Scientist: A tryptophan on a strand of the target, the molybdopterin synthase catalytic subunit from Alphaproteobacteria, lies among loops from both chains of our antibody Fv.

The target is: MIRVSVQPAAIDVAAEFDLHDAGGHGASASFVGRVRGEDGLTELFLEHHPAMTEAGLAALAHGASDRWKLSALTLIHRVGAMAPGETIVLVLASSPHRAEALAACEFMIDRLKTDVMLWKRETFGDGRVQWVEPREEDQRRAERWS

The starting design is: VH: QVQLQESGPGLVKPSETLSLTCTVSGFSIRGGQWHWVRQAPGKGLEWLGVINSRGNAAYNTPFTSRLTISVDTSKNQFSLKLSSVTAADTAVYYCARSEKNALAHWGQGTLVTVSS VL: EIVLTQSPDFQSVTPKEKVTITCRASQSVYNLLHWYQQKPDQSPKLLIKHISTLASGIPSRFSGSGSGTDFTLTINSLEAEDAATYYCQQSVSILSTFGQGTKLEIK

This is the structural model for those sequences.
């Protein structure tokens, strides 16, 4: 099972775990990304190109599932406005083998930051707004997965 | 010090594709955000689009069907292709790099004339 | 689309005088409002970023102010080399826009 969703609506983490685990699996790895409230952040806004973002996420998920022979993969990513503490992204990867589940989850996380057509805008309590600029570390992490 | 230089044909026939390249020197194109802006003769500045080193692009609405911006990190270059051009696309084309979300570094500009 | 409207479109000015140029946004642009100077036959040059922060190498006679939707570029004691066209720009949207420009000429 491969489940991919790009959505403005909040992620129901418990429901996604239940759906993912319905088939029974050996090992599962998960990652939950949340909006941090550091430095006075009051809003994270994610802008995207809907068709390209969905295609990019689907390609990434299928690539990971084939590479590590996953039994299930769930990738849910939010877009639009989010407050501190809200879940931005959920990755669930399942395999008969622990090593593959963990590797696939890490690959997905590293590649999401660079391979998906998302632009991040931050709003702060003092009224400042800024678009987040790409980091070299994120690019290096993604490139290690040749 | 970042330097940007536009290159490409100065004359393009109507209905053909306008193609320009911006060569970046003094800094790596990785991790940056790279823009195209144009200015028709006697007119104001018109923002066309932006791309980062991973190929993530956003285009000004009137151009979404005709404009492609791409990046080649191995050559430290990014490019513009504008299809189906008309005389209205005659302009000076600038490449630029943003810093802190402002366009801090600009190329010298290159005039592209669309004419039979 | 966020529309930026500058005023005036054109101004003929005397050296040593104070000049103000306004930029009004169709919706809030927060702190992501920038000013550029373009002299004839030259590329635009970043003058002020984030409303009021002078770019490197810009003389202190230039200043910016404003908030929300209303912004002002001020030149205190205009000099002859300040004859140029000035543009405001918003970057609060990924789809950035420029104002139509304000041309300053010396009397």
């Amino acid at each position: 099972m491969i489940r991919v969703s790009v959505q403005p609506a909040a992620i129901d983490v418990a429901a996604e775990f239940d759906l993912h685990d319905a088939g029974g699996h050996g090992a599962s790895a998960s990652f939950v990304g949340r909006v941090r409230g550091e430095d006075g952040l009051t809003e994270l806004f994610l802008e995207h190109h809907p068709a390209m973002t969905e295609a990019g996420l689907a390609a990434l998920a299928h690539g990971a599932s084939d590479r590590w022979k996953l039994s299930a993969l769930t990738l849910i990513h939010r877009v639009g406005a989010m407050a501190p503490g809200e879940t931005i992204v959920l990755v669930l990867a399942s395999s008969p083998h622990r090593a593959e589940a963990l590797a696939a989850c890490e690959f997905m996380i590293d590649r999401l930051k660079t391979d998906v057509m998302l632009w991040k805008r931050e709003t702060f309590g003092d009224g400042r707004v800024q678009w987040v600029e790409p980091r070299e570390e994120d690019q290096r992490r993604a490139e290690r997965w040749s | 010090q970042v330097q940007l230089q536009e290159s490409g044909p100065g004359l393009v026939k109507p209905s053909e594709t306008l193609s320009l390249t911006c060569t970046v020197s003094g800094f790596s194109i990785r991790g940056g955000q790279w823009h195209w802006v144009r200015q028709a003769p006697g007119k104001g500045l018109e923002w066309l689009g932006v791309i980062n080193s991973r190929g993530n692009a956003a285009y000004n609405t009137p151009f979404t069907s005709r404009l492609t911006i791409s990046v080649d990190t191995s050559k430290n270059q990014f490019s513009l292709k504008l299809s189906s051009v008309t005389a209205a696309d005659t302009a000076v084309y600038y490449c630029a790099r943003s810093e802190k979300n402002a366009l801090a570094h600009w190329g010298q500009g290159t005039l592209v004339t669309v004419s039979s | 689309e966020i529309v930026l409207t500058q005023s005036p479109d054109f101004q003929s000015v005397t050296p040593k005088e104070k000049v103000t140029i306004t930029c009004r946004a169709s919706q809030s642009v927060y702190n992501l409002l920038h000013w550029y100077q373009q002299k004839p036959d030259q590329s635009p040059k970043l003058l002020i970023k984030h409303i009021s922060t002078l770019a490197s190498g810009i003389p202190s006679r230039f200043s910016g102010s404003g908030s929300g939707t209303d912004f002002t570029l001020t030149i205190n004691s205009l000099e002859a080399e300040d004859a140029a066209t000035y543009y405001c720009q918003q970057s609060v949207s990924i789809l950035s826009t420029f104002g139509q420009g304000t041309k300053l000429e010396i009397k």

Colleague: That is target W119, numbering sequentially along each chain, the antibody's included. Residues marked VH or VL are the binder's, and the rest are the target's. VH Q33, VH V50, VH N56 and VL I94 surround W119, while both CDR3 loops hydrogen-bond to W131. Every structure and effect here is computed rather than measured.

Scientist: Is complex formation favoured or disfavoured by VH E99Y, in CDR-H3?

Colleague: Neither; predicted formation is about the same. Glutamate and tyrosine both only graze E133, so the charge probably matters little. The starting design remains the current lead.

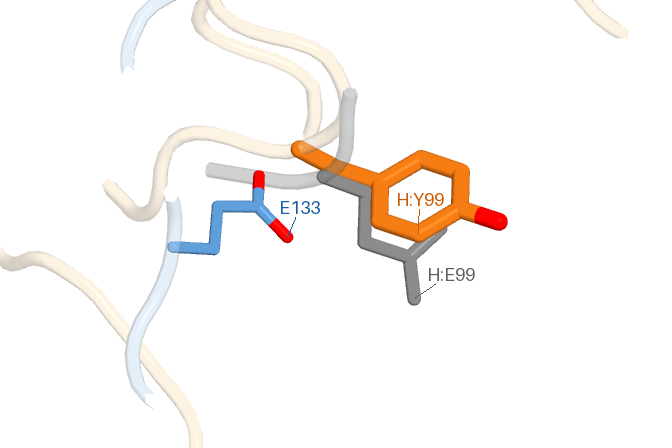
VH E99Y beside target E133, with the old side chain gray, the new one orange and target residues blue. Each close-up shows one of several predicted models, with close polar atoms joined by dashes; the discussion ignores those that don't recur across predictions.

Scientist: Gain, loss or no change from VH Q33R in CDR-H1 with VH N101H in CDR-H3?

Colleague: A predicted loss, so neither is kept. In the current lead, VH Q33 rests against W119 and P134, and VH N101 lies against W131 and hydrogen-bonds to its backbone. The variant cannot be placed reliably, and either substitution could be responsible.

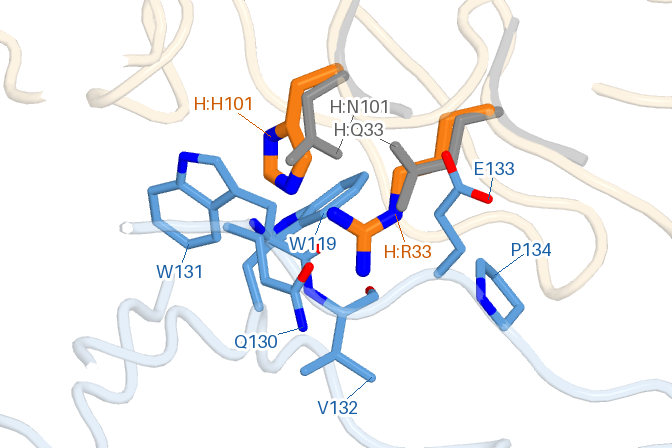
VH Q33R and VH N101H laid onto the earlier design's pose, near target W119, W131 and P134.

Scientist: So if I introduce VL I94R in CDR-L3, does binding go down?

Colleague: No, predicted binding holds steady. Arginine preserves isoleucine's packing against W119 and W131 and adds a salt bridge to E47, while CDR-H1 picks up E136 and Q139. The cost of taking charges out of water may offset those additions. Isoleucine stays.

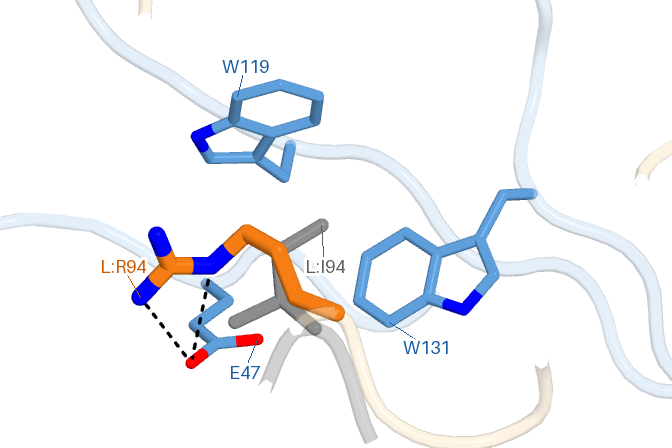
VL I94R with target E47, W119 and W131.

Scientist: Is it correct to say that VH R54K with VH A58G, both in CDR-H2, outperforms the current lead?

Colleague: No, it is predicted to underperform by a wide margin. Beforehand, VH R54 leans on T114 and VH A58 skims W119; afterwards, there is no dependable structure. Lysine offers fewer hydrogen bonds and glycine may loosen the loop, but their effects can't be separated.

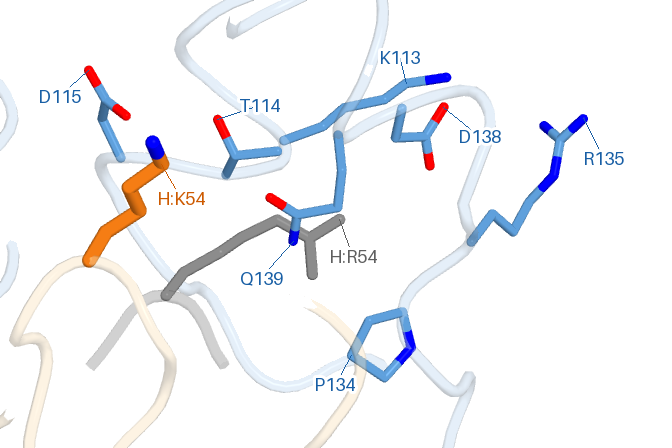
VH R54K near target K113, T114 and P134.

Scientist: Does VH N52Q, also in CDR-H2, favour or disfavour the complex?

Colleague: It favours it in the prediction, and this becomes the current lead. Asparagine hardly reaches W119 and P134, whereas glutamine, one methylene longer, packs against both, which probably explains the gain. VH Q33 loses W119, but VH S28 gains a hydrogen bond to E136, VH R54 gains one to the L118 backbone, and VH R30 meets Q139.

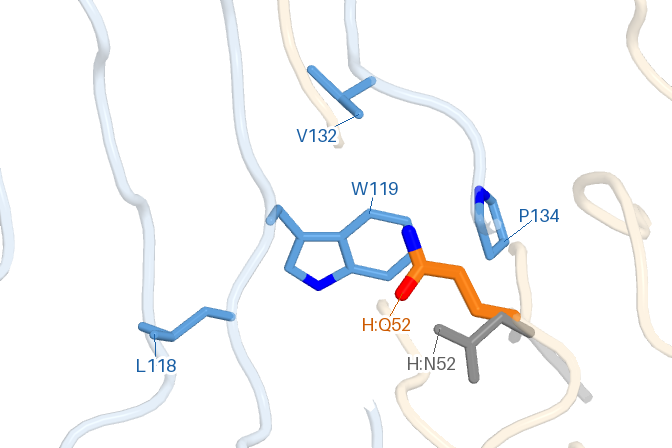
VH N52Q with target L118, W119 and P134.

Scientist: Gain, loss or no change from VL Y30F, in CDR-L1?

Colleague: No predicted change. Either ring sits against V129, so the hydroxyl seems dispensable. VH R30 adds packing with E143, to no evident benefit, and tyrosine stays.

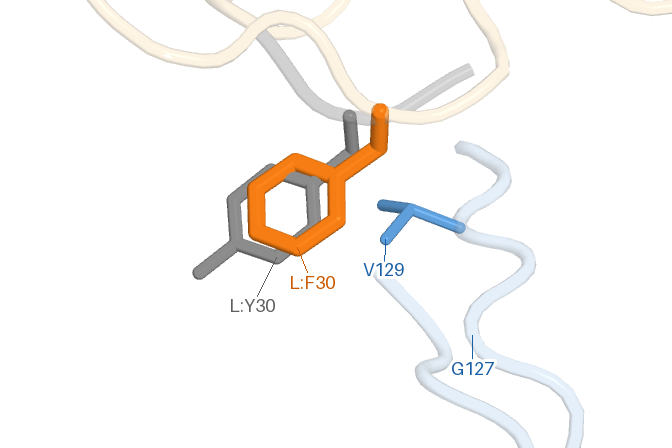
VL Y30F beside target G127 and V129.

Scientist: If I introduce VH R54Y, does binding go down?

Colleague: No, predicted binding rises sharply, making this the current lead. Arginine touches T114 and hydrogen-bonds to the backbones of K113 and L118. Tyrosine packs among K113, T114, P134 and Q139 and bonds to the R135 backbone. The VH S53 backbone also gains a hydrogen bond to Q139, while VH N56 loses one to W119. A broad ring probably fills the space between these target loops better than a flexible, charged chain.

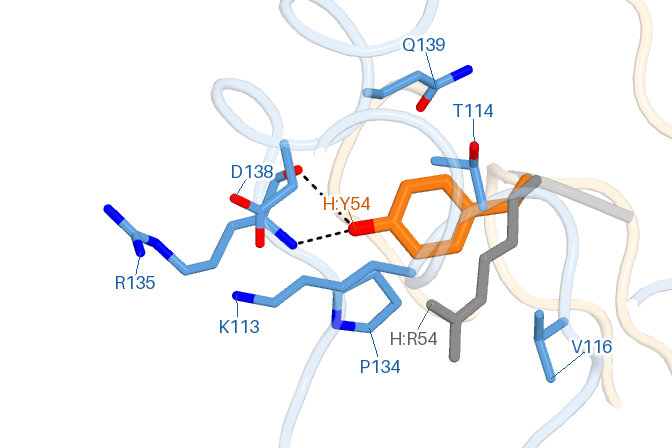
VH R54Y among target K113, T114, P134, R135 and Q139.

Scientist: Does VH Q52N with VL I94P outperform the current lead?

Colleague: No, it is predicted to do far worse. In the current lead, VH Q52 contacts W119 and P134, and VL I94 contacts E47, W119 and W131; the variant's placement is uncertain. This step undoes an earlier gain, and proline could distort CDR-L3, but each one's share is unknown.

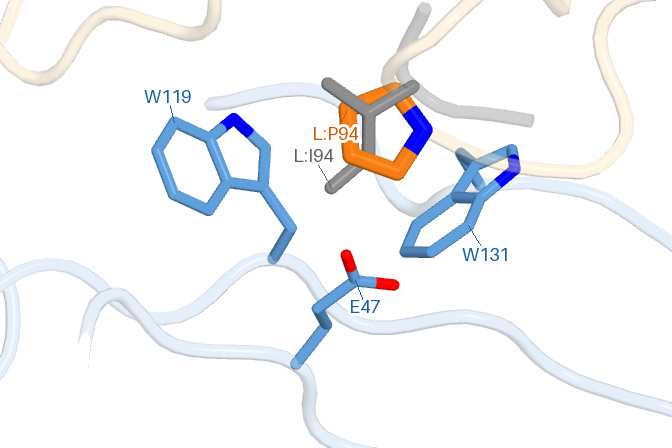
VL I94P near target E47, W119 and W131.

Scientist: Is complex formation favoured or disfavoured by VH Q33F with VH Y54F?

Colleague: Favoured, as modelled, and both carry forward. VH Q33 packs only against P134, whereas VH F33 reaches W119, W131, V132, E133 and P134. VH F54 keeps T114 and P134 but gives up tyrosine's other contacts. Hydrogen bonds form from VH G32 to P134 and VH Q52 to L118, while those from the VH S53 backbone to Q139 and the VL V92 backbone to R121 disappear. Burying a ring beside the tryptophans plausibly helps, though this step isolates neither substitution.

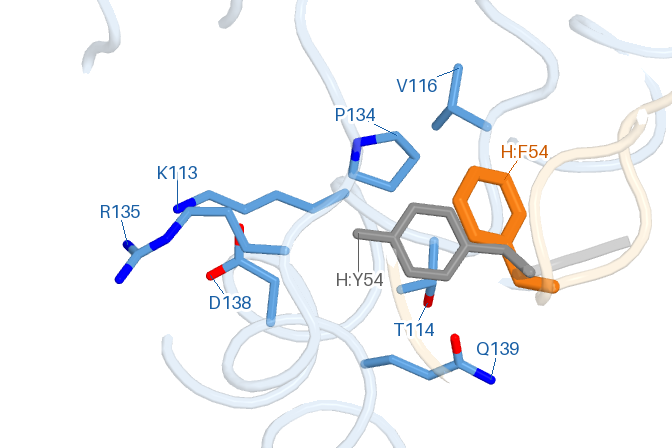
VH Y54F with target T114, P134 and R135.

Scientist: Gain, loss or no change from VH V50F, in CDR-H2?

Colleague: A predicted loss, so valine stays. Both side chains contact W119. Despite new hydrogen bonds elsewhere to W119 and R121, VH S28 loses its bond to E136 and VH R30 its packing against R140 and E143. The extra bulk may shift CDR-H1 away from that helix.

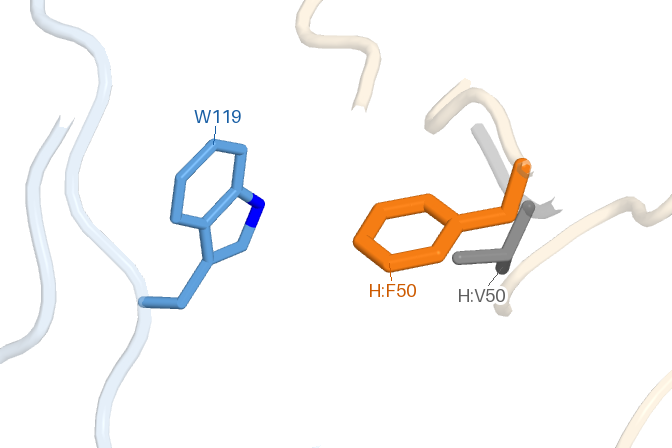
VH V50F beside target W119.

Scientist: And if I introduce VL I94L, does binding drop?

Colleague: No, it is expected to hold steady. Leucine loses E47 but still covers both tryptophans, and hydrogen bonds to W119 and R121 appear elsewhere. As with arginine, covering the rings seems sufficient. The current lead stands.

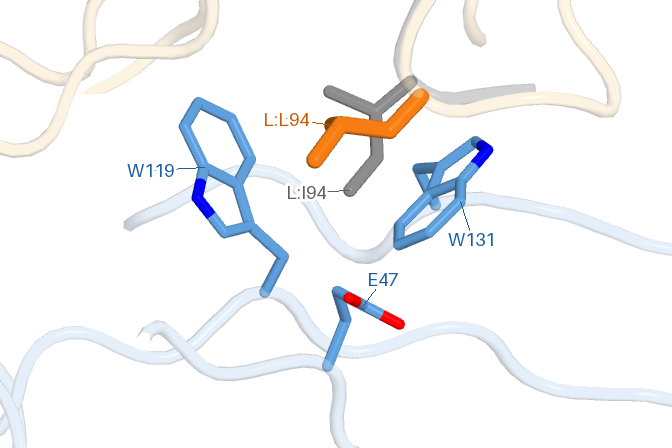
VL I94L with target E47, W119 and W131.

Scientist: Is it correct that VL L32V, in CDR-L1, outperforms the current lead?

Colleague: No, it underperforms in the prediction. Both residues touch V129, so the contacts don't explain why. The shorter, beta-branched valine may fit less snugly.

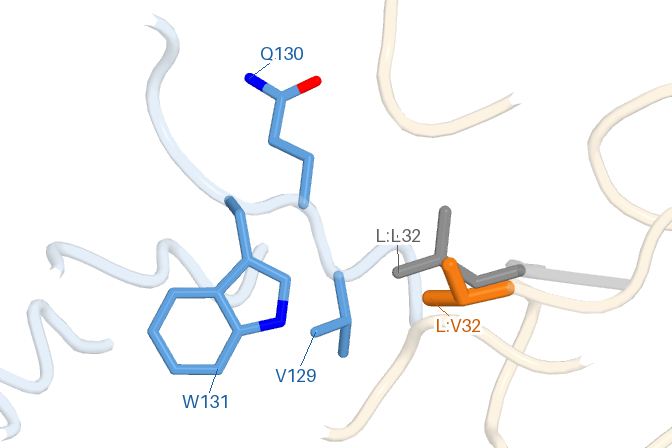
VL L32V near target V129, Q130 and W131.

Scientist: Is the complex favoured or disfavoured by VH A57I in CDR-H2 with VL V92L in CDR-L3?

Colleague: Disfavoured, as computed. VH I57 brushes W119, as alanine does, and also H49. VL L92 retains the backbone hydrogen bond to W131 and adds packing against V129. Nothing there accounts for the loss, and neither is kept.

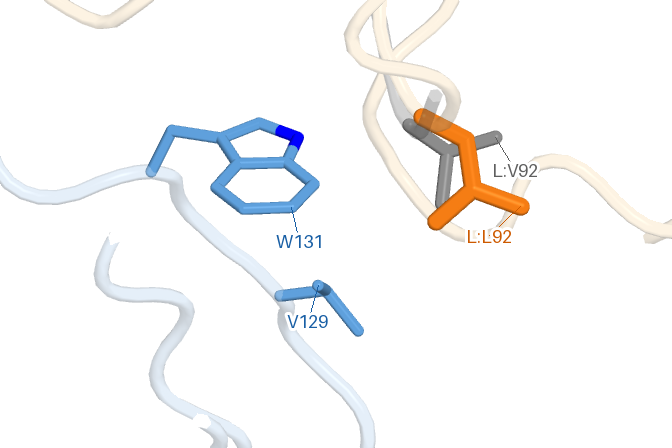
VL V92L beside target V129 and W131.

Scientist: Gain, loss or no change from VH A58K?

Colleague: No change is predicted. Alanine by now packs against W119; lysine does too, adding a salt bridge to E47, while VH N56 regains its bond to W119. Again, pairing with E47 seems to bring little, and alanine stays.

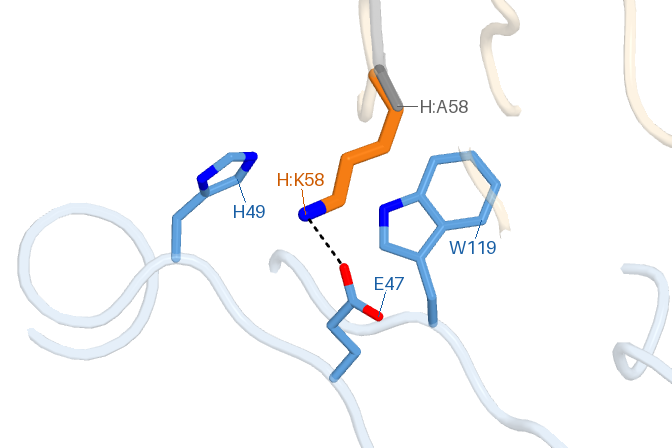
VH A58K with target E47, H49 and W119.

Scientist: If I combine VH F54Y and VH N56Q in CDR-H2, does binding go down?

Colleague: Yes, predicted binding drops. Tyrosine adds K113 to the ring's contacts with T114 and P134. Glutamine keeps asparagine's packing against M117 and W119 and its bond to the L118 backbone, and adds bonds to W119 and the M117 backbone. These richer contacts leave the drop unexplained, and neither substitution carries forward.

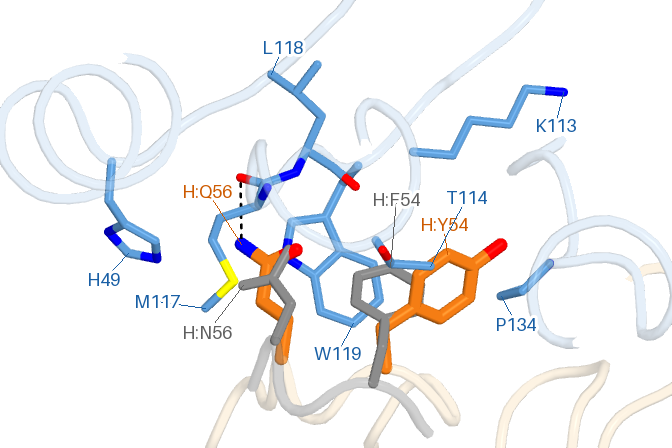
VH F54Y and VH N56Q near target K113, T114, M117, L118 and W119.

Scientist: Is it correct to say that VH N56D outperforms the current lead?

Colleague: No, it is predicted to underperform. Aspartate still contacts M117 and W119, but trades the L118 backbone bond for one to W119. Elsewhere, VH R30 loses packing with E143 and VH S53 a bond to Q139, although VH F54 gains Q139 and VL V92 gains R121. Aspartate lacks the amide's hydrogen-bond donor, which may contribute.

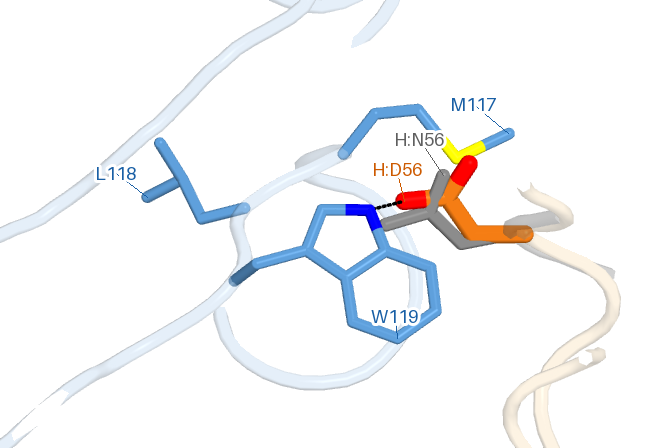
VH N56D with target M117, L118 and W119.

Scientist: Which design comes out best overall?

Colleague: The one carrying VH Q33F, VH N52Q and VH R54F, the last by way of tyrosine, with VL unchanged. Its interface is confidently modelled, and it is predicted to bind far better than the start.

Its sequence is: VH: QVQLQESGPGLVKPSETLSLTCTVSGFSIRGGFWHWVRQAPGKGLEWLGVIQSFGNAAYNTPFTSRLTISVDTSKNQFSLKLSSVTAADTAVYYCARSEKNALAHWGQGTLVTVSS VL: EIVLTQSPDFQSVTPKEKVTITCRASQSVYNLLHWYQQKPDQSPKLLIKHISTLASGIPSRFSGSGSGTDFTLTINSLEAEDAATYYCQQSVSILSTFGQGTKLEIK

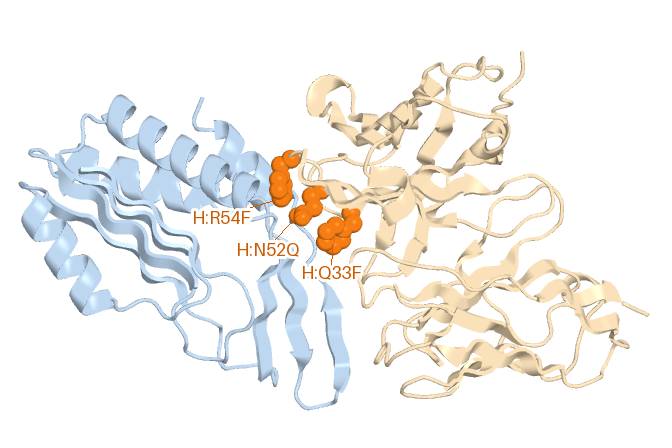
The final complex, with the target pale blue, the binder pale orange and side chains that differ from the start as orange spheres.

Scientist: So what does this target want from a binder?

Colleague: The predictions favour close packing around W119, W131 and P134: glutamine's reach at VH 52 and an aromatic ring at VH 54, with the best design pairing phenylalanines at VH 33 and VH 54. They prefer compact valine at VH 50, neutral asparagine at VH 56 and leucine at VL 32, while VL 94 accepts isoleucine, leucine or arginine against the tryptophans. Around that core, both CDR3 loops hydrogen-bond to W131, and CDR-H1 meets helical E136 and E143.

Salt bridges to E47 bring no predicted advantage. The predictions argue against a bulky ring at VH 50, a negative charge at VH 56 and a shorter side chain at VL 32. Proline at VL 94, glycine at VH 58 and arginine at VH 33 also warrant caution, though each appears only alongside another substitution.